# Design review: a nanobody against a bacterial KTSC domain-containing protein

## The starting design and how it sits

The starting design is a 126-residue nanobody (VHH) that lies across the strands and adjoining loops of its target, a bacterial KTSC domain-containing protein.

Target sequence: MEFPRSSVIKSADYDPEARTLDVTFRTDRRYTYFGVPDHVFDALVTASSAGEYFNTHIRDHYESERH

Starting design: QVQLQESGGGLVQPGGSLRLSCAASGFPLGKHALYWVRQAPEKGLEWVSTITRRKGTTYYKDSVKGRFTVSRDNAKNTLYLQMNSLKPEDAAQYYCAKHNRDSSGSNTNFLYSFYRGQGTQVTVSS

Backbone model:
Amino acid sequence: MEFPRSSVIKSADYDPEARTLDVTFRTDRRYTYFGVPDHVFDALVTASSAGEYFNTHIRDHYESERH
Amino acid sequence: QVQLQESGGGLVQPGGSLRLSCAASGFPLGKHALYWVRQAPEKGLEWVSTITRRKGTTYYKDSVKGRFTVSRDNAKNTLYLQMNSLKPEDAAQYYCAKHNRDSSGSNTNFLYSFYRGQGTQVTVSS
């Protein structure tokens, strides 16, 4: 999934079964977020500002690993 | 020099148990989130289990939850998958995997961006 209008997020790949959100940032840093529910990913995709939603609801709320 | 080597597969009857091992060399296994994935003939890769780096939090595919247990021994640099109550649908080539730091590929799919070993075959038959 690409986010062409976001200044923060370049793309994200969500696996609903594994509950993993793999985010590539505009800085080309890549992170995986663990235990992310479906509705959180859906909200990220539909948010008016994906970057603001991510920073508020995802970044510090889920265990993560930088690639 | 980075290597992952799976072992412990074999033939078991339904209801049987196997313990898979994944020996890592060239890197410290405890510095990575680790995954078990599997592939049955003529099917795509399927995620099975995750163990996270920091807290060691474990996640399982719903169909294996309660039957499979992932664990890690950092001193032996080895990941394990204990598989109990095996079913015919569990038969597959099993791989351990970690995130691939090289993102030069165009495919961003979670399962296909992994670095993984050669795999070990699990066969379940009556």

All structures here are predicted, and every outcome is computed from their interfaces rather than measured. Numbering is sequential along each chain and follows no antibody scheme.

Target F34 is surrounded by binder A33 and Y35 from CDR1 and T50, T52 and Y59 from CDR2. Binder T52 and T57 hydrogen-bond to target E63, and binder A33 makes a backbone hydrogen bond with target E65. In the framework, W47 rests on target E17 and A18, while K61 forms a salt bridge with that same E17. In CDR3, H99 meets target T32 and H67, and F110 lies against target D15 and T20.

Each mutant carries script-chosen swaps in the binder and is compared with the parent, the best design up to that point.

## CDR1 and CDR3 beside target E65 and R30

G30S+H32R changes CDR1, where G30 has no lasting contact with the target and H32 only grazes target E65. The mutant scores above the starting design and becomes the parent. S30 still makes no steady contact, but R32 forms a salt bridge with target E65 and a hydrogen bond to the backbone of target R66. The long, positive arginine seems better suited than histidine to reaching this glutamate, although the swaps are not separated here.

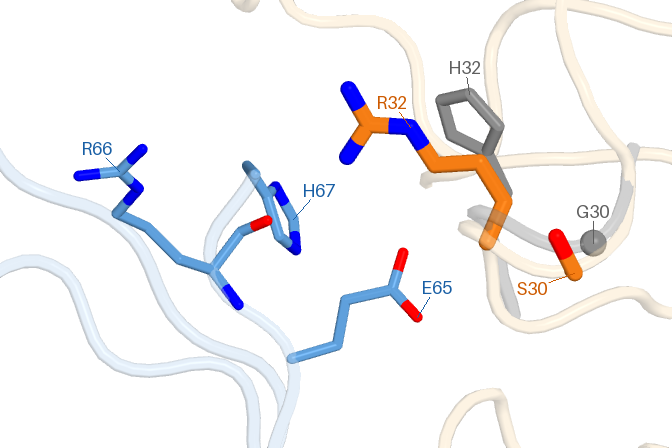
H32R and G30S are shown with target E65, R66 and H67, with old side chains in gray, new ones in orange and target residues in blue. Each close-up shows one of several predicted models, with close polar atoms joined by dashes; some don't hold up in repeat predictions, and the text doesn't count them.

S103A removes the hydroxyl from a CDR3 serine that leans on target R30 and hydrogen-bonds to it. The mutant scores level with the parent and is not kept. A103 makes a backbone hydrogen bond with R30, which may be why the hydroxyl is dispensable.

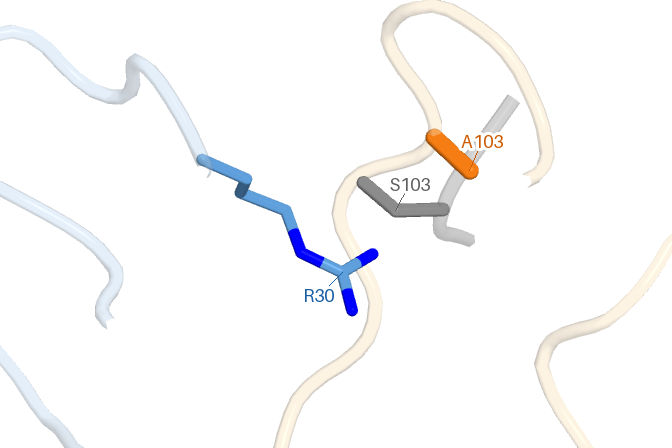
S103A is shown beside target R30.

## Around target F34 and E63

T52Q lengthens a CDR2 residue that fits against target F34 and E63 and hydrogen-bonds to the latter. The result is a far poorer predicted binder, and the parent stays. The mutant cannot be placed on the target with confidence, so there are no new contacts to read. Threonine's compact, branched shape probably matters, since it offers a methyl group and a hydroxyl just where a ring and an acid sit side by side.

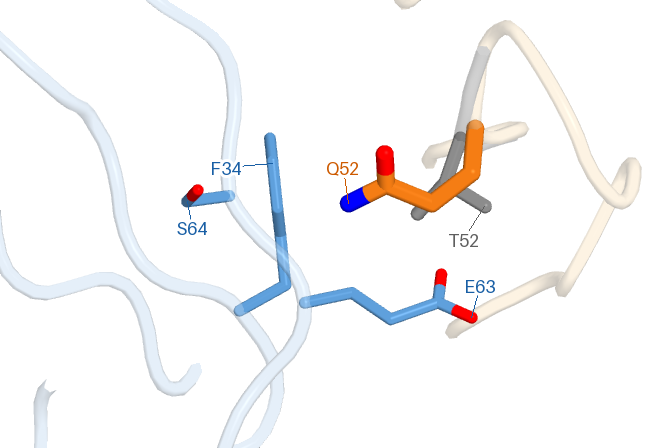
T52Q is shown with target F34, E63 and S64.

A33E+F110Y puts an acid in place of the alanine that meets target F34 and E65, and adds a hydroxyl to the ring lying on target D15, A18 and T20. This mutant scores far below the parent and is dropped. No reliable complex emerges. A larger, negative residue at binder position 33 could crowd F34 and repel E65, but this pair alone cannot assign the loss to either swap.

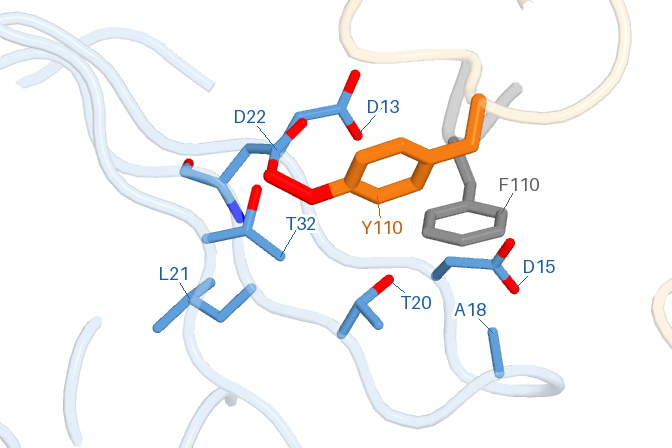
F110Y is shown among target residues including D13, D15, A18 and T20.

A33R+N109K gives the same alanine's position a positive charge and also replaces CDR3 N109, which just brushes target D13. It is a poorer predicted binder than the parent, so neither swap is kept. R33 forms a salt bridge with target E65, hydrogen-bonds to target T32 and lies against T32 and F34. However, the nanobody shifts: binder Y35 and T50 leave F34, and the CDR2 hydrogen bonds rearrange. Making room for arginine may cost more in surrounding fit than its salt bridge returns.

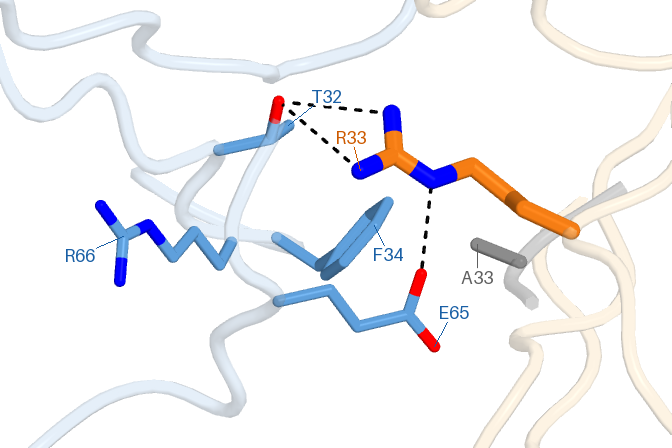
A33R is shown with target T32, F34, E65 and R66.

T52E+T57S replaces the CDR2 threonines that hydrogen-bond to target E63, with T52 also touching target F34. The mutant scores far below the parent and is discarded. Its position on the target is uncertain. Glutamate at binder position 52 would give up threonine's shape and bring a negative charge up to E63, which makes it the likelier cause.

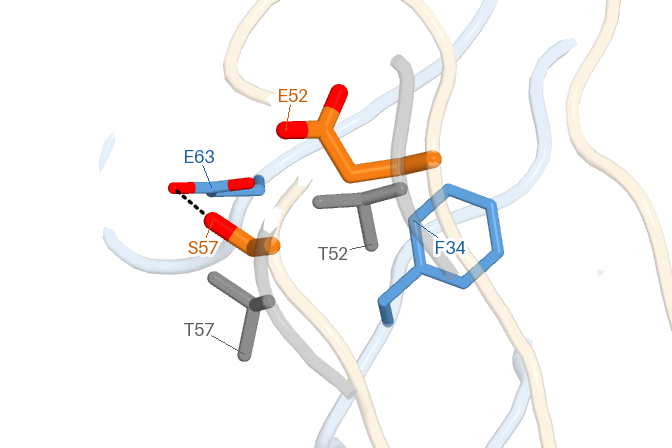
T52E and T57S are shown beside target F34 and E63.

A33D+N109Y places a short acid where alanine meets target F34 and E65, and an aromatic ring where asparagine skims target D13. A far poorer predicted binder results, leaving the parent unchanged. There is no trustworthy pose to inspect. Even aspartate may be too bulky and too polar against F34, with its charge close to E65, although N109Y could share the blame.

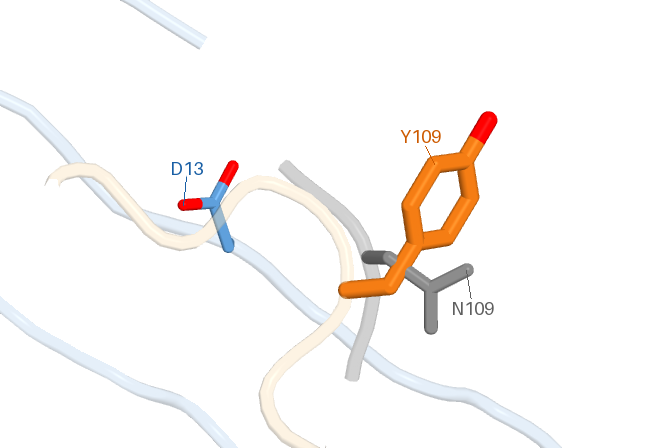
N109Y is shown near target D13.

Y35S+Y112S trims two binder tyrosines, of which Y35 rests against target F34 and Y112 has no regular partner on the target. This pair scores far below the parent and is set aside. The prediction settles on no clear binding mode. Losing Y35 may open a gap beside F34, while Y112 may support the shape of CDR3 from within the nanobody. The two effects cannot be told apart.

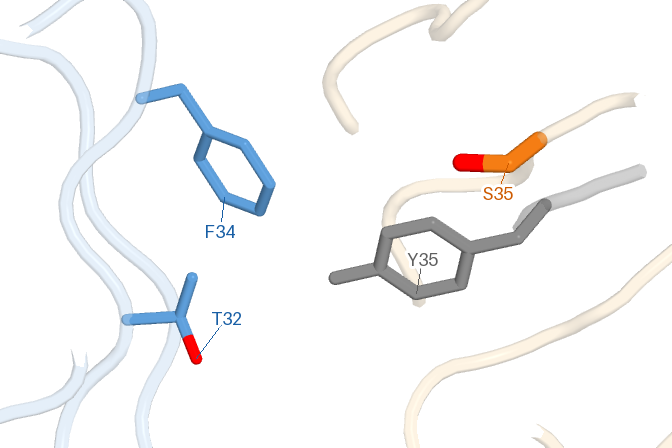
Y35S is shown with target T32 and F34.

## The strand surface from target D22 to E65

H99R replaces the CDR3 histidine that hydrogen-bonds to target T32 and sits against T32 and H67. The mutant is a better predicted binder and takes over as parent. R99 keeps the contact with H67 and forms a salt bridge with target D22. This swap stands alone, so the gain belongs to it, probably because arginine has the reach and charge to engage an acid that histidine leaves unpaired.

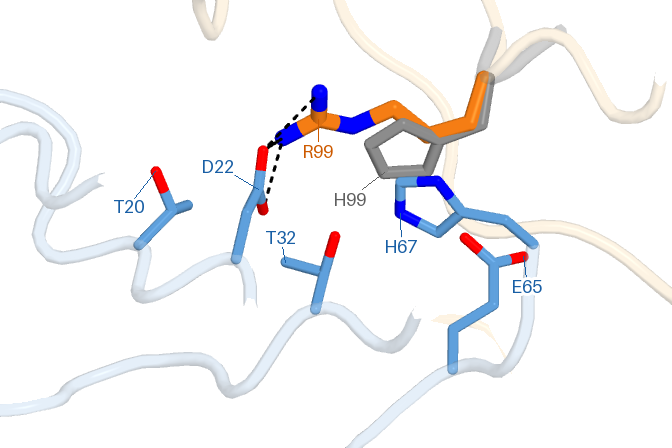
H99R is shown with target T20, D22, T32, E65 and H67.

A33Y+R99K puts a large ring in place of the alanine at target F34, and lysine in place of the arginine paired with target D22. It scores far below the parent, which keeps A33 and R99. The complex is too uncertain to yield contacts. Tyrosine may overfill the space beside F34, and lysine, despite its charge, may not reproduce the hydrogen-bond geometry of arginine. Either or both could be responsible.

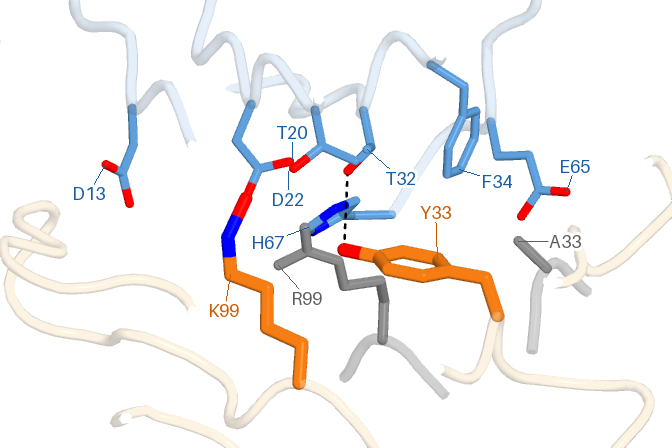
A33Y and R99K are shown among target residues including D22, T32, F34 and E65.

K31R+T50F changes a CDR1 lysine in slight contact with target E65 and a CDR2 threonine resting on target F34. Predicted binding is essentially unchanged, and the swaps are not carried forward. R31 still only grazes E65. F50 spreads across target A18, T20 and F34, and binder W47 and R54 gain hydrogen bonds with target D15 and E63, respectively. Meanwhile, binder T57 loses its bond to E63, and binder Y59 lifts off target F34 and G35. The gains and losses appear to cancel.

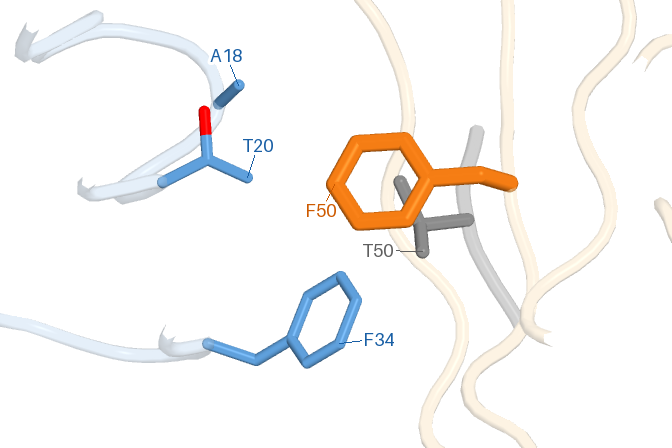
T50F is shown with target A18, T20 and F34.

R32Y exchanges the CDR1 arginine that forms a salt bridge with target E65 for a neutral aromatic residue. The mutant scores below the parent, so R32 stays. Y32 hardly reaches E65, much like the original histidine. This single swap suggests that the charge pair matters, and supports H32R as the useful half of G30S+H32R.

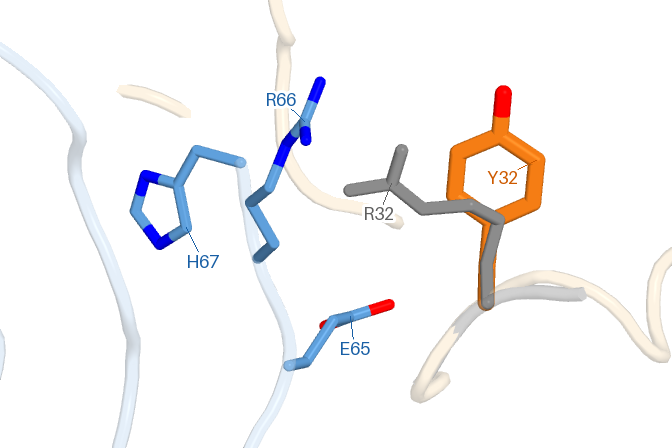
R32Y is shown beside target E65, R66 and H67.

## CDR3 at target D15 and R30, and CDR2 at target E63

S103A+F110Y combines two CDR3 swaps seen earlier. In this parent, S103 is only in glancing contact with target R30, while F110 covers target D15, A18 and T20 and makes a backbone hydrogen bond with target D13. The combination scores above the parent, and both swaps are carried forward.

A103 remains at the fringe of R30, whereas Y110 lies against D15 and hydrogen-bonds to it. Binder R99 adds a hydrogen bond to target T32, and binder D62 gains a backbone hydrogen bond with target E17, though this brings like charges close. The tyrosine hydroxyl is the likelier source of the gain, given that S103A is neutral on an earlier parent, but F110Y is not isolated. The result also points to A33E as the trouble in A33E+F110Y.

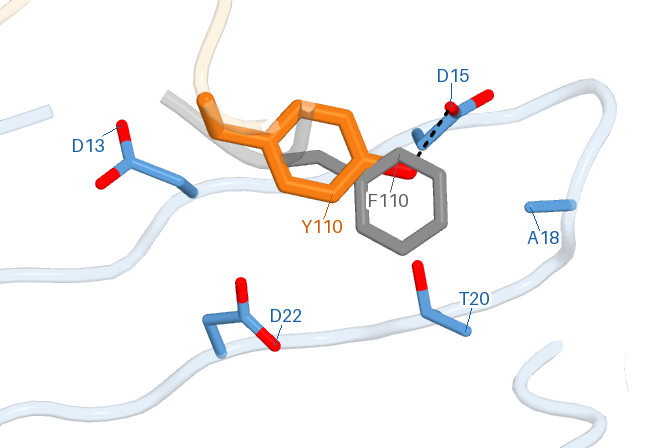
F110Y is shown with target D13, D15, A18, T20 and D22.

T57S+G105L removes a methyl group from the threonine bonded to target E63 and adds a side chain to a CDR3 glycine with no stable target contact. The mutant scores about even with the parent and is not adopted. S57 keeps only a faint contact with E63, L105 leans on target R30, and binder R54 gains a backbone hydrogen bond with E63. These changes may offset one another. Tolerance of T57S here strengthens the case against T52E in the earlier pair.

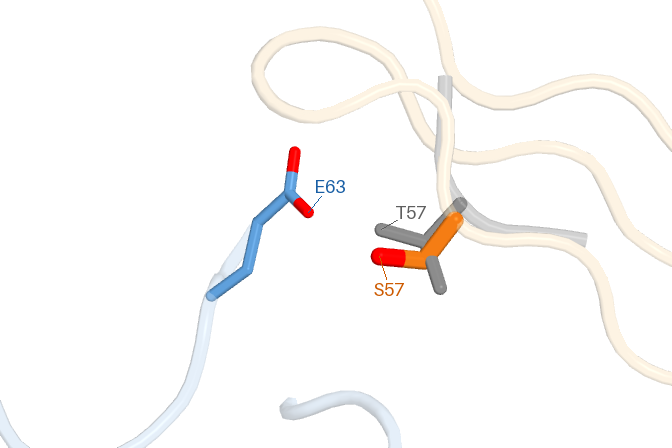
T57S is shown beside target E63.

S104T adds a methyl group to a CDR3 serine that does not consistently meet the target. It makes no appreciable difference to predicted binding, and the parent stands. T104 finds no steady partner either, as would be expected of a position outside the interface.

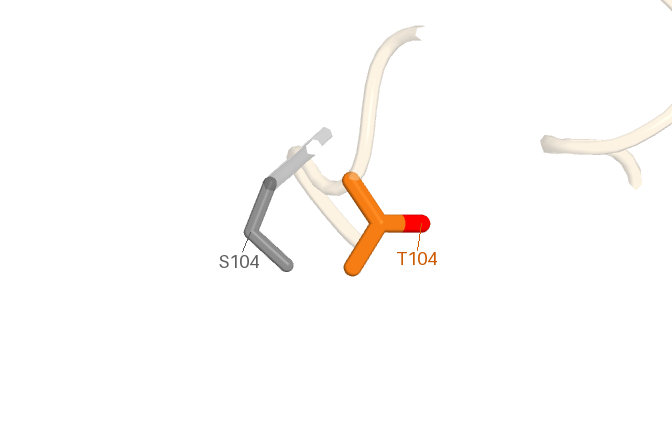
S104T is shown with no target residue close enough to be drawn.

S104T+G105L alters neighboring CDR3 residues, neither of which holds a contact with the target in the parent. The two designs score much the same, so S104 and G105 remain. Neither new side chain settles on the target. The contact between L105 and target R30 does not recur, suggesting that it is incidental.

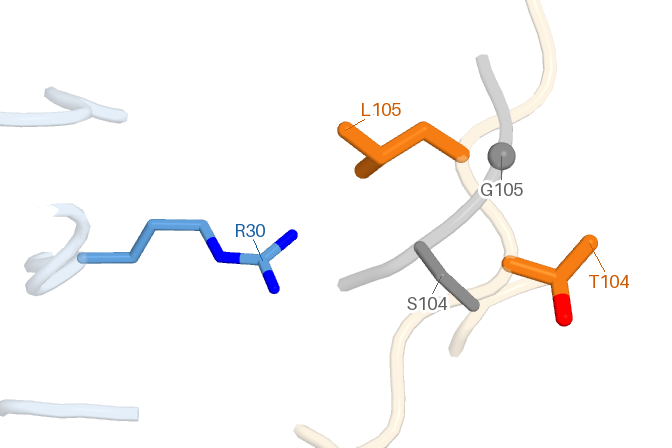
S104T and G105L are shown with target R30.

T52D+A103Q replaces the threonine that spans target F34 and E63, along with the alanine that skims target R30. The mutant is a far poorer predicted binder and is not kept. It has no dependable placement on the target. Aspartate is close to threonine in size, so length alone is unlikely to explain the pattern at binder position 52. Glutamine, glutamate and aspartate all lack threonine's methyl and hydroxyl, and the acids may also repel E63. A contribution from A103Q cannot be excluded.

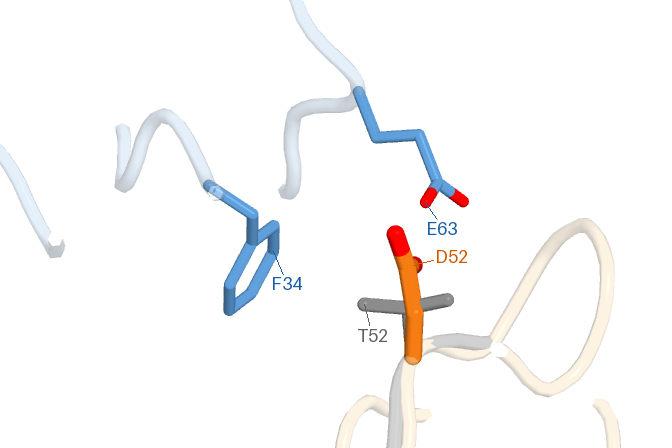
T52D is laid onto the parent's pose, with target F34 and E63 drawn.

## The interface as a whole

The best design overall is the one produced by S103A+F110Y. It carries G30S+H32R+H99R+S103A+F110Y, scores far above the starting design and has a confidently predicted interface.

Final design: QVQLQESGGGLVQPGGSLRLSCAASGFPLSKRALYWVRQAPEKGLEWVSTITRRKGTTYYKDSVKGRFTVSRDNAKNTLYLQMNSLKPEDAAQYYCAKRNRDASGSNTNYLYSFYRGQGTQVTVSS

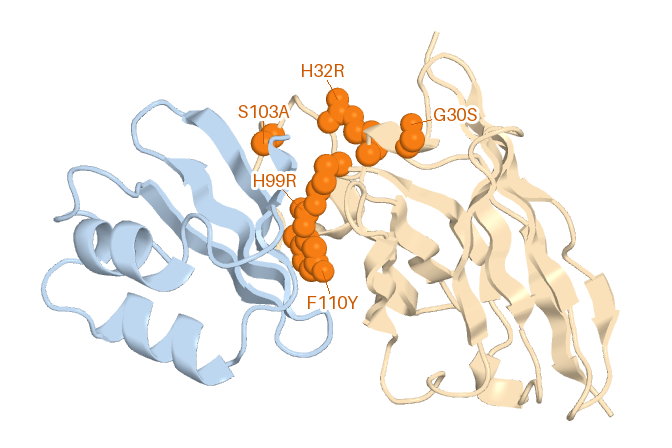
The whole final complex is shown with the target in pale blue, the binder in pale orange and the side chains that differ from the start as orange spheres.

The predictions favor a snug center on target F34, ringed by positive or hydrogen-bonding partners for the target's acids. At the center, they favor tiny alanine at binder position 33 and compact threonine at 52, with binder T50 and Y59 completing the packing. The evidence for T52 includes a single swap, whereas that for A33 comes from a consistent run of paired ones.

Around this center, the predictions favor arginine at binder position 32 for target E65, arginine at 99 for target D22 and, probably, tyrosine at 110 for target D15. The case for R32 rests on the mutants, since its salt bridge is not among the steady contacts of the final model. Framework W47 and K61 keep their hold on the target loop at E17, though neither is tested by a swap.

Binder positions 31, 50, 57, 104 and 105 tolerate the replacements tried without a predicted gain. The changes to avoid are bulk or charge at 33, an amide or acid at 52, and loss of arginine at 32 or 99. Trimming Y35 and Y112 together is also disfavored, even though neither steadily touches the target in the final model. New polar contacts seem to help predicted binding most when they leave the fit around target F34 largely intact.